The starting design is an antibody Fv modelled against two helical stretches of a DUF721 domain-containing protein from Candidatus Curtissbacteria. All structures here are computed, and each gain or loss in binding reflects how a structure predictor rates the interface, with nothing measured.

Target: MFTRIGSILKTTPGGRRNSGSFLALQVRQAAKGILDKILNDYPEDFAKKVKVKTFKGGVLTVVAPQLMSAELHMRSSGLKKDINKVLGNKLVNGIRFKSS

Starting design: VH: QVQLVQSGAEVKKPGSSVKVSCKASGYTFTSRFINWVRQAPGQGLEWMGEINMNNGNTYYNEKFKAKATITADKSTSTAYMELSSLRSEDTAVYYCARLPNLLFDAKSYWGQGTTVTVSS VL: DIQMTQSPSSLSASVGDRVTITCRASQDVNKLLNWYQQKPGKAPKLLIYYADKLQSGVPSRFSGSGSGTDFTFTISSLQPEDIATYFCQQSFYLETTFGGGTKVEIK

Computed backbone of the complex, before any changes:
Amino acid sequence: MFTRIGSILKTTPGGRRNSGSFLALQVRQAAKGILDKILNDYPEDFAKKVKVKTFKGGVLTVVAPQLMSAELHMRSSGLKKDINKVLGNKLVNGIRFKSS
Amino acid sequence: QVQLVQSGAEVKKPGSSVKVSCKASGYTFTSRFINWVRQAPGQGLEWMGEINMNNGNTYYNEKFKAKATITADKSTSTAYMELSSLRSEDTAVYYCARLPNLLFDAKSYWGQGTTVTVSS
Amino acid sequence: DIQMTQSPSSLSASVGDRVTITCRASQDVNKLLNWYQQKPGKAPKLLIYYADKLQSGVPSRFSGSGSGTDFTFTISSLQPEDIATYFCQQSFYLETTFGGGTKVEIK
């Protein structure tokens, strides 16, 4: 079941900088849910090192072991579309991968 | 050895519901996703949705979002799919499967299929 | 939604013939494209993954190629046991999609 975060955000009161932090958390949680599909096929000790670190200015930052980064990067446009579909809005404009 | 065993064939009347089960054996917590795929008579394969067996998160094909409810019982390694408000066009074979989704894991496991026939 | 267009929808060939099936994705799926064989009454069986990699235990007469949007599946010398329907599947997106299938028959 896909959740439309965009409609939730439109109805959430208290639209301050804390609203931005709430959005970032929701984006990061959606991203982790999507990443879990890829991580399913990796050994647990590698999969646990993949972290969705930040979401700022439309850019999602993911930290991963260098050996996993090539596959994650290859999938970045697919991941971006999947995450935005779960969110119900085009909120993620890019994904940045950093070595852990 | 990973094995997916589905519940038996069902004959249902329009308007009723059906719940198909898919029990995984040899399946570990590191193999977390079960997919549901339907095949209407003489037709191709349609992905319906999937469930993360570890945390219960579900992802649906929008076409089937109002028709299907996917759940799991982690303690028995069993996934379920319930189809509601059955119509004759819901007559199909329903498979549970682990589908390949990464370049390093080529394994694909399919249940035997559950035939659901909807007729008056 | 990403569409997978498979052609031909059916074909008939003689034993020993080279058989070629194509699959076109409506969007770039890189090499995340699989090929399955389905015999009547059976679940699909994975033959080719990552566009061109042969699954363990699959005869070498089966092969795949392509990347991006255009993919080809080949049976180099058709055998009687190859009578089946063949499907492509993209696994690039969460909402995986299958091609419409190609029914292969012996003349």
């Amino acid at each position: 079941m896909f959740t439309r975060i965009g409609s939730i955000l439109k109805t959430t009161p208290g639209g301050r900088r804390n609203s931005g932090s709430f959005l970032a958390l929701q984006v990061r949680q959606a991203a982790k849910g999507i990443l879990d599909k890829i991580l399913n096929d990796y050994p647990e000790d590698f999969a646990k090192k993949v972290k969705v670190k930040t979401f700022k200015g439309g850019v999602l930052t993911v930290v991963a072991p260098q050996l996993m980064s090539a596959e994650l990067h290859m999938r970045s446009s697919g991941l971006k579309k999947d995450i935005n579909k779960v969110l119900g809005n085009k909120l993620v404009n890019g994904i940045r991968f950093k070595s852990s | 050895q990973v094995q997916l065993v589905q519940s038996g064939a069902e004959v249902k009347k329009p308007g009723s519901s059906v719940k198909v089960s898919c029990k995984a054996s040899g399946y570990t917590f590191t193999s977390r996703f079960i997919n549901w795929v339907r095949q209407a008579p003489g037709q191709g394969l349609e992905w319906m949705g999937e469930i993360n067996m570890n945390n219960g998160n579900t992802y649906y094909n929008e076409k089937f979002k109002a028709k299907a409810t996917i759940t799991a019982d982690k303690s028995t390694s069993t996934a379920y799919m319930e189809l509601s408000s059955l119509r004759s066009e819901d007559t199909a074979v329903y498979y549970c499967a682990r589908l390949p989704n990464l370049l390093f894991d080529a394994k694909s496991y399919w249940g035997q299929g559950t035939t659901v026939t909807v007729s008056s | 939604d990403i569409q997978m267009t498979q052609s031909p929808s059916s074909l008939s060939a003689s034993v020993g013939d080279r058989v070629t099936i194509t699959c076109r994705a409506s969007q770039d799926v890189n090499k995340l494209l699989n090929w399955y064989q389905q015999k009547p009454g059976k679940a699909p069986k994975l033959l080719i993954y990552y566009a061109d990699k042969l699954q363990s235990g699959v005869p070498s007469r089966f092969s795949g190629s392509g990347s991006g949007t255009d993919f080809t599946f080949t049976i180099s010398s058709l055998q009687p046991e190859d009578i089946a329907t063949y499907f492509c599947q993209q696994s690039f997106y969460l909402e995986t999609t299958f091609g419409g299938g190609t029914k292969v028959e012996i003349k």

Binder residues are marked HC (heavy chain) or LC (light chain), and unmarked residues belong to the target. Numbering runs sequentially along each chain.

HC Phe33 lies against the target's Asp36, Lys37 and Asn40, while CDR-H3 reaches toward Asp41, Tyr42 and Glu71. CDR-L3 covers Gly78, Lys81 and Asp82. Salt bridges join HC Glu50 to Lys37, HC Arg98 to Asp41, and LC Asp1 and LC Glu95 to Lys85.

## Round 1

What happens with lysine in place of HC Glu50, tyrosine in place of HC Leu102 and phenylalanine in place of LC Glu95?

Prediction: The modelled interface deteriorates sharply from the start. The glutamates paired with Lys37 and Lys85, and the leucine touched Ile38, Asp41 and Tyr42. Lost charge pairing may contribute, but the variant cannot be placed reliably and no change is isolated.

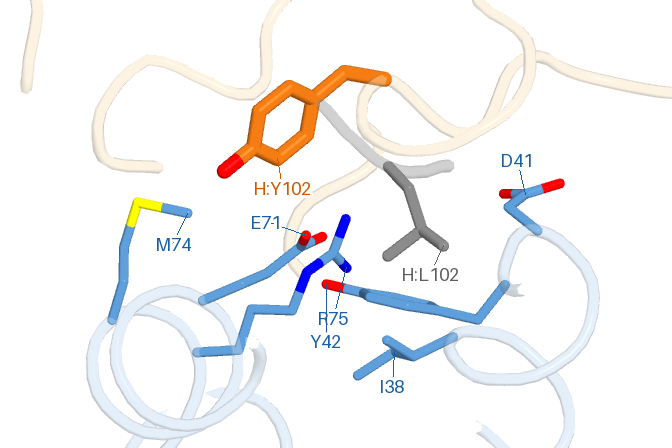
Tyrosine (orange) in place of HC Leu102 (gray), overlaid on the earlier pose, with target residues including Ile38, Asp41 and Tyr42 in blue. Only one of the repeated predictions is pictured each time, with dashes for its possible hydrogen bonds; the description keeps to bonds found in a majority of the models.

## Round 2

How does tyrosine in place of HC Phe33, in CDR-H1, fare?

Prediction: It is expected to bind more weakly than the start. The ring's seat on Asp36, Lys37 and Asn40 may not accommodate a hydroxyl, though the new pose is uncertain.

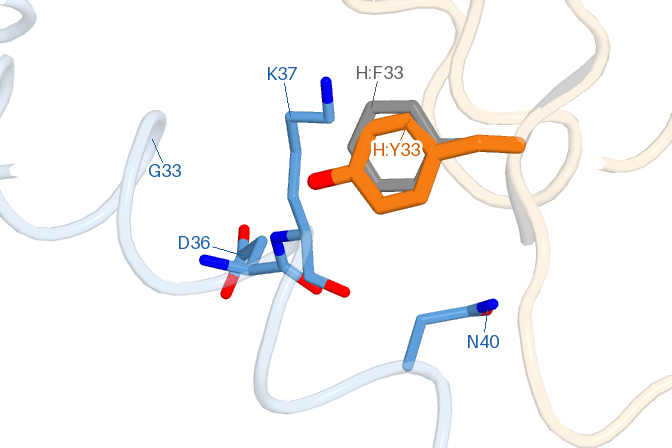
Tyrosine in place of HC Phe33, overlaid on the earlier pose by Asp36, Lys37 and Asn40.

## Round 3

What about leucine in place of HC Phe33, tyrosine in place of HC Asn101 and glycine in place of LC Asn30?

Prediction: Computed binding is much weaker. Besides the aromatic packing, this alters a residue hydrogen-bonded to Lys37 and Arg75 (HC Asn101) and one touching Met74 (LC Asn30). No dependable pose emerges, and the effects cannot be separated.

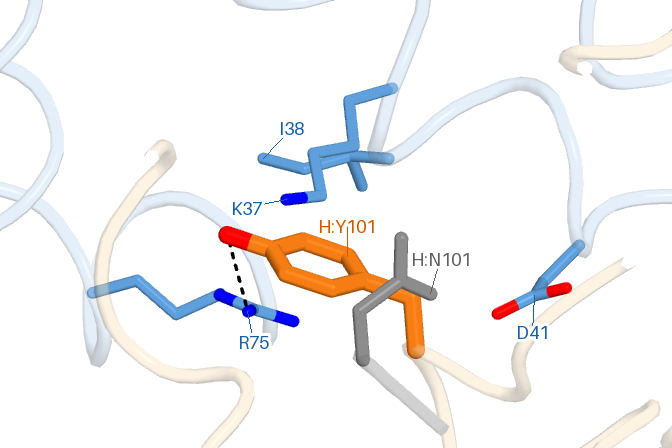
Tyrosine in place of HC Asn101, with Lys37 and Arg75.

## Round 4

What does phenylalanine in place of HC Asn52, in CDR-H2, do?

Prediction: The modelled interface deteriorates. Asparagine only grazed Asp36. A bulky nonpolar ring may suit that acidic neighbour poorly, but its placement is unresolved.

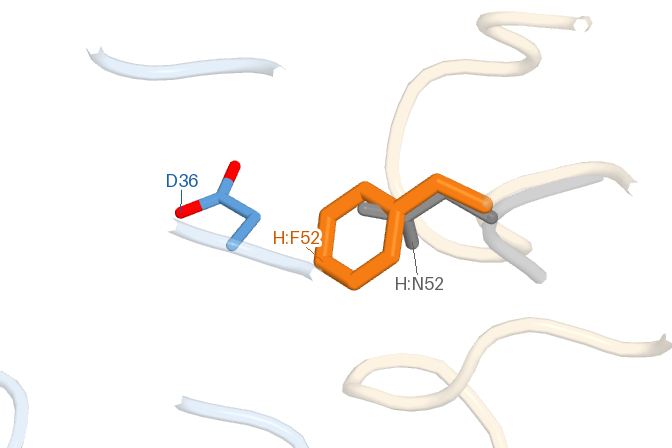
Phenylalanine in place of HC Asn52, with Asp36.

## Round 5

Does tryptophan in place of HC Thr58, also in CDR-H2, matter?

Prediction: Modelled binding is about level, so the start remains the best design so far. Packing against Arg4 replaces a backbone hydrogen bond with Met1, and HC Leu102 leaves Ile38, perhaps an even trade.

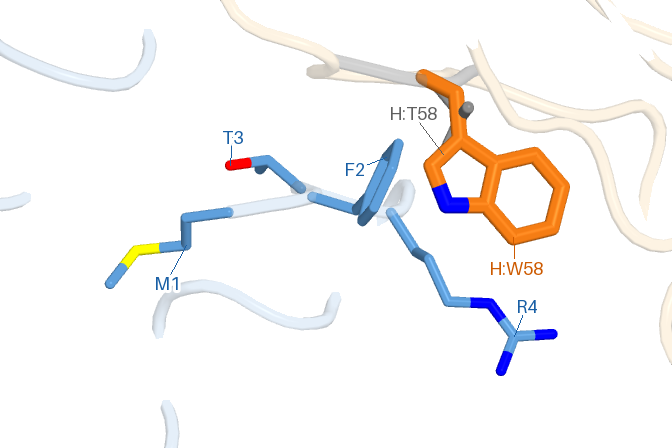
Tryptophan in place of HC Thr58, with Met1 through Arg4.

## Round 6

What follows from methionine in place of LC Tyr93, in CDR-L3?

Prediction: The variant is predicted to bind more weakly. Tyrosine lay across Gly78, Lys81 and Asp82. Glycine leaves a flat patch on a helix that a ring may cover better, although methionine's pose is uncertain.

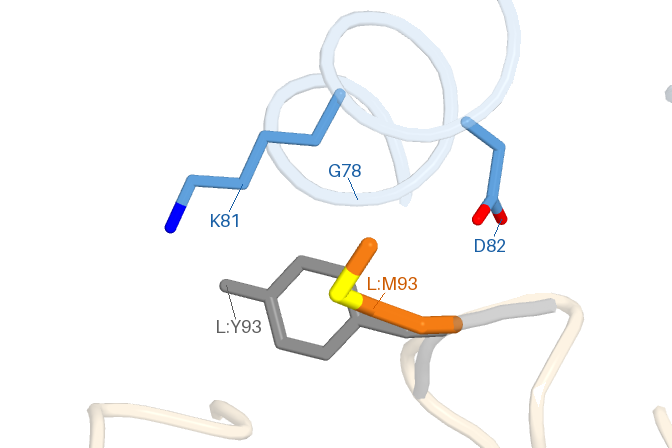
Methionine in place of LC Tyr93, with Gly78, Lys81 and Asp82.

## Round 7

And glutamine in place of neighbouring LC Leu94?

Prediction: The modelled interface deteriorates greatly, leaving no trustworthy pose. Leucine nestled against Ile34, Lys37 and Asp82, its backbone hydrogen-bonding to the latter two. A polar amide probably replaces that nonpolar packing poorly.

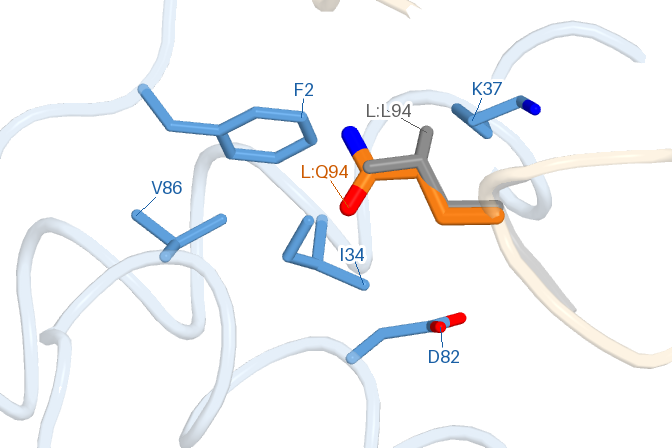
Glutamine in place of LC Leu94, overlaid on the earlier pose by Ile34, Lys37 and Asp82.

## Round 8

How does alanine in place of LC Leu32, in CDR-L1, fare?

Prediction: It is predicted to bind more tightly and becomes the best design so far. Alanine gives up leucine's contact with Arg75, but HC Leu103 now meets that arginine, and HC Phe104 reaches Ala70 and Glu71. The extra room may let this CDR-H3 settle, outweighing contacts lost from HC Tyr59 to Ile34 and LC Leu94 to Lys37.

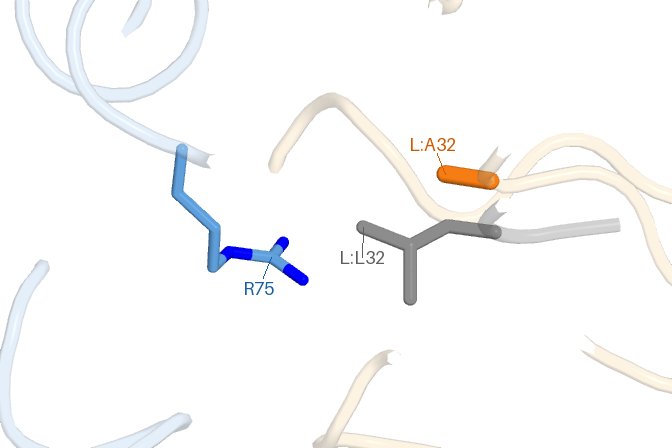
Alanine in place of LC Leu32, with Arg75.

## Round 9

What does tyrosine in place of HC Asn55, in CDR-H2, do?

Prediction: Expected binding is much weaker than for the round 8 design. Asparagine brushed Asp36 and tyrosine holds no lasting contact, so the contacts do not explain the drop.

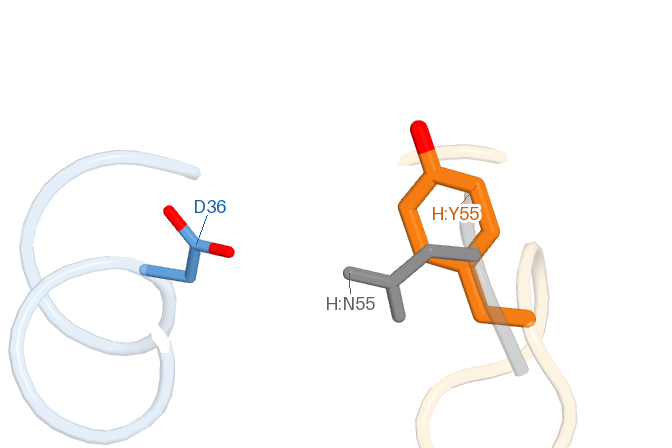
Tyrosine in place of HC Asn55, with Asp36.

## Round 10

And leucine in place of adjacent HC Gly56?

Prediction: The modelled interface deteriorates. Neither residue steadily touches the target. Elsewhere, HC Phe104 trades Ala70 and Glu71 for Tyr42, HC Leu102 leaves Asp41, and CDR-L3 gains contacts. Glycine may permit a loop shape that leucine resists.

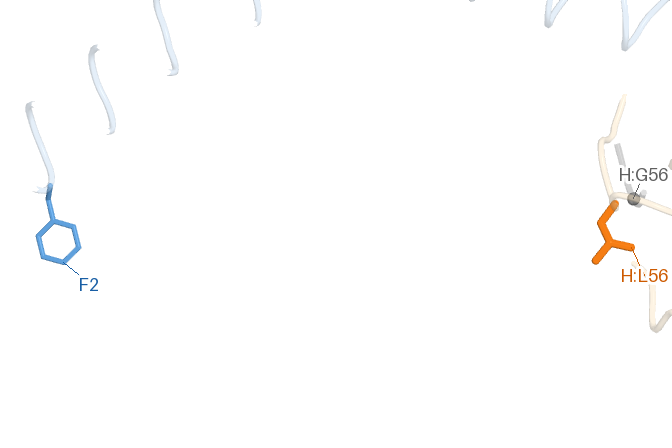
Leucine in place of HC Gly56, with Phe2.

## Round 11

What happens with aspartate in place of LC Ser91, in CDR-L3?

Prediction: This variant is predicted to bind far more weakly. The backbone hydrogen bond to Arg75 persists, but no salt bridge appears. Despite some gains elsewhere, CDR-H3 loses packing against Ala70 and Glu71. An unpaired charge may be the cost.

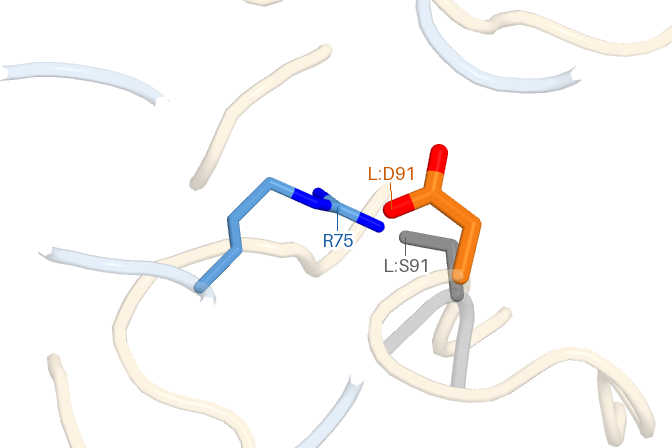
Aspartate in place of LC Ser91, with Arg75.

## Round 12

What follows from serine in place of HC Leu102, in CDR-H3?

Prediction: The modelled interface improves, and the change is kept. Leucine rested against Ile38, Asp41, Tyr42 and Glu71. Serine still touches Asp41 and Tyr42, and hydrogen-bonds to Asp41 through both hydroxyl and backbone. HC Asn101 also gains a bond to Asp41, and HC Arg98 one to Asn40. This polar network seems to outweigh losing the packing gained in round 8.

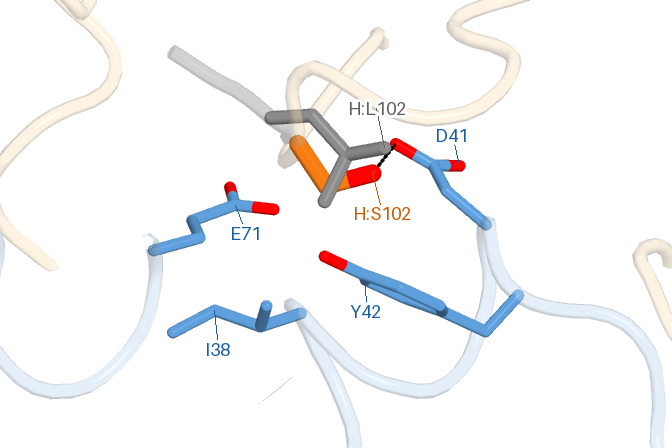
Serine in place of HC Leu102, with Asp41 and Tyr42.

## Round 13

What about tyrosine in place of HC Ser102, glycine in place of HC Leu103 and tyrosine in place of HC Phe104?

Prediction: Against round 12, the modelled interface deteriorates severely, and the pose shifts. HC Tyr102 exchanges the Asp41 bonds for contacts with Lys37, Ile38, Arg75 and Asp82. Glycine loses leucine's hold on Glu71, and HC Tyr104 leaves Tyr42 and Pro43. No single change can be blamed.

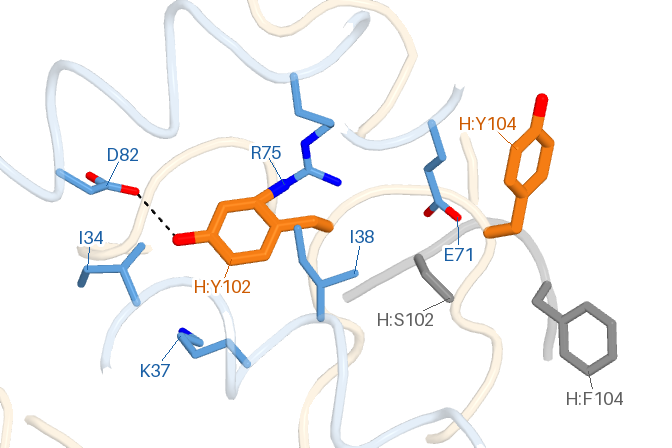
Tyrosines in place of HC Ser102 and HC Phe104, with the old binder overlaid on the new pose by Lys37, Glu71 and Arg75.

## Round 14

How does asparagine in place of HC Ser102 fare?

Prediction: It is expected to bind more weakly. Asparagine touches Tyr42 but loses the hydrogen bonds to Asp41, suggesting that serine's size and geometry matter beyond its polarity.

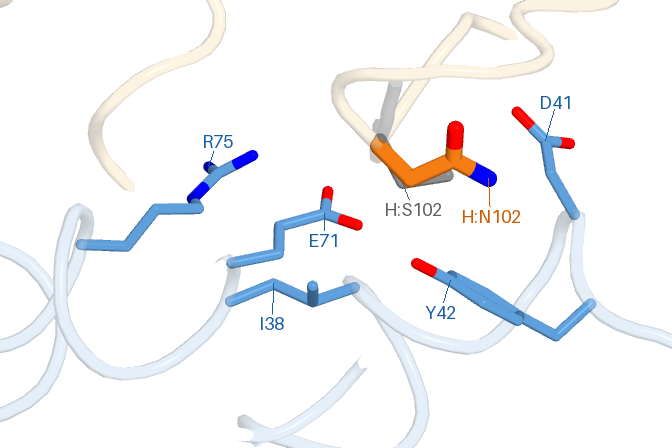
Asparagine in place of HC Ser102, with Asp41 and Tyr42.

## Round 15

What happens with leucine in place of HC Asn57, tyrosine in place of HC Phe104 and asparagine in place of HC Asp105?

Prediction: Computed binding tightens, and all three are carried forward. Leucine reaches Gly33 from a previously unengaged CDR-H2 position, and tyrosine keeps the ring's contacts with Tyr42 and Pro43. Asparagine, like aspartate, only skims Asp41, but may ease charge repulsion. HC Tyr59 gains hydrogen bonds to the target backbone, and LC Asp1 pairs with Lys85. The credit belongs to the set.

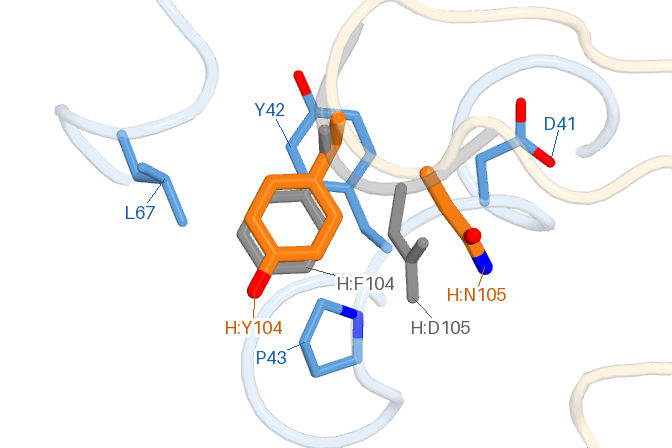
Tyrosine in place of HC Phe104 and asparagine in place of HC Asp105, with Asp41, Tyr42 and Pro43.

## Round 16

What does methionine in place of LC Phe92, in CDR-L3, do?

Prediction: The modelled interface holds roughly steady, and round 15 remains the best design so far. Methionine preserves packing against Arg75 and Gly78, which may suffice despite a lost backbone hydrogen bond to Arg75.

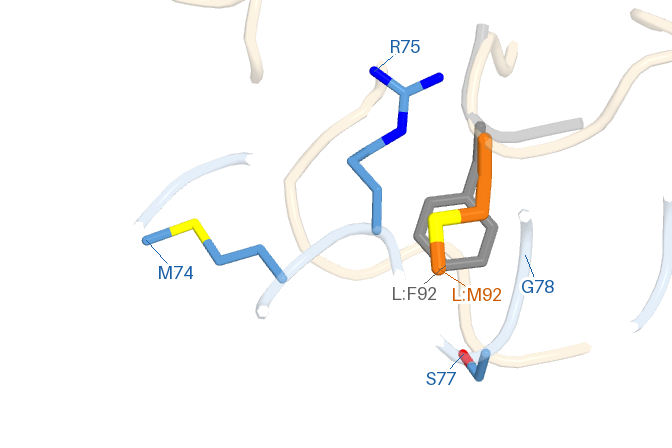
Methionine in place of LC Phe92, with Arg75 and Gly78.

## Round 17

What about methionine in place of HC Leu99, glycine in place of HC Ala106 and leucine in place of LC Ala32?

Prediction: Expected binding is essentially unchanged, and the set is not kept. In CDR-H3, methionine now grazes Asp41, while glycine stays unengaged. The restored leucine meets Arg75 again and HC Asn101 gains a bond to it, but LC Phe92 loses its own and LC Asp1 loses its salt bridge. These effects may cancel.

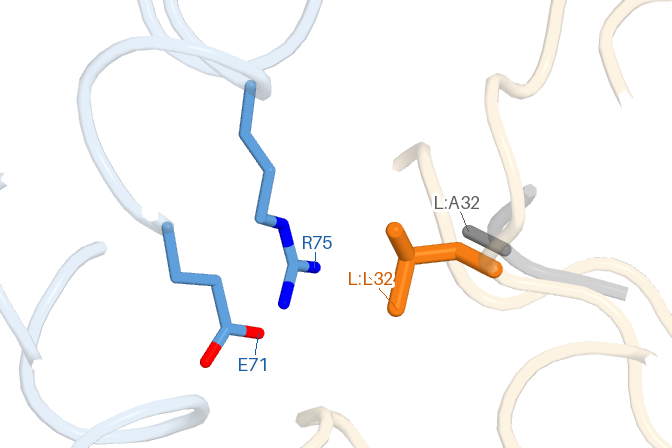
Leucine in place of LC Ala32, with Glu71 and Arg75.

## Round 18

What follows from arginine in place of HC Tyr59, proline in place of HC Arg98 and phenylalanine in place of HC Asn105?

Prediction: The design is predicted to bind much more weakly. Tyrosine's contacts with Gly33, Ile34 and Val86 vanish, as do the old arginine's bonds to Asn40 and Asp41. Phenylalanine gains packing against Asp41, Tyr42, Pro43 and Leu67, apparently too little to compensate.

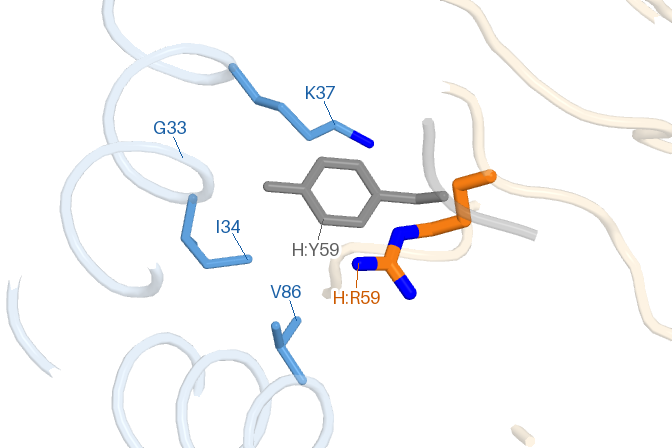
Arginine in place of HC Tyr59, with Gly33, Ile34 and Val86.

## The resulting design

The overall best comes from round 15 and is predicted to bind far more tightly than the start. It carries LC Ala32, HC Leu57, HC Ser102, HC Tyr104 and HC Asn105.

Final design: VH: QVQLVQSGAEVKKPGSSVKVSCKASGYTFTSRFINWVRQAPGQGLEWMGEINMNNGLTYYNEKFKAKATITADKSTSTAYMELSSLRSEDTAVYYCARLPNSLYNAKSYWGQGTTVTVSS VL: DIQMTQSPSSLSASVGDRVTITCRASQDVNKALNWYQQKPGKAPKLLIYYADKLQSGVPSRFSGSGSGTDFTFTISSLQPEDIATYFCQQSFYLETTFGGGTKVEIK

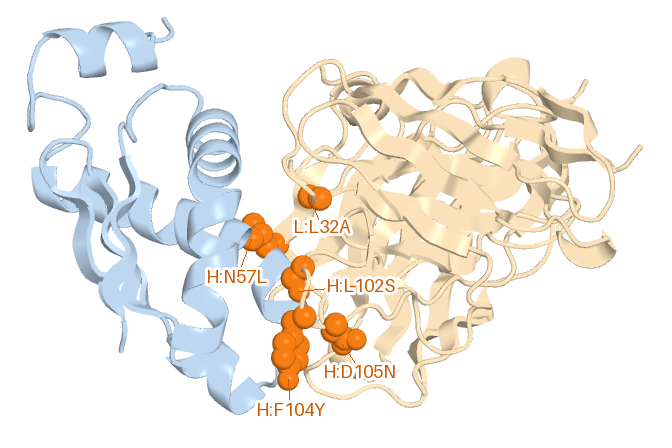
The final complex, with the target pale blue, the binder pale orange and side chains that differ from the start as orange spheres.

## What this target wants

Around Asp41, the predictions favor a small hydrogen-bonding side chain, HC Ser102, alongside the positive HC Arg98. The favored design also keeps the acidic HC Glu50 and LC Glu95 opposite Lys37 and Lys85, though these three charged residues are tested only in combinations.

Along the helices, the predictions favor aromatic HC Phe33 and LC Tyr93 and nonpolar LC Leu94. HC Tyr59 and HC Leu57 cover the Gly33 region, HC Leu103 meets Glu71, and HC Tyr104 lays a ring against Tyr42 and Pro43. Near Arg75, the small LC Ala32 helps in at least one background, and LC Phe92 can give way to methionine.

The predictions disfavor bulky replacements for HC Asn52, HC Asn55 and HC Gly56, aspartate in place of LC Ser91, and sets of changes that sacrifice established salt bridges or hydrogen bonds for larger rings.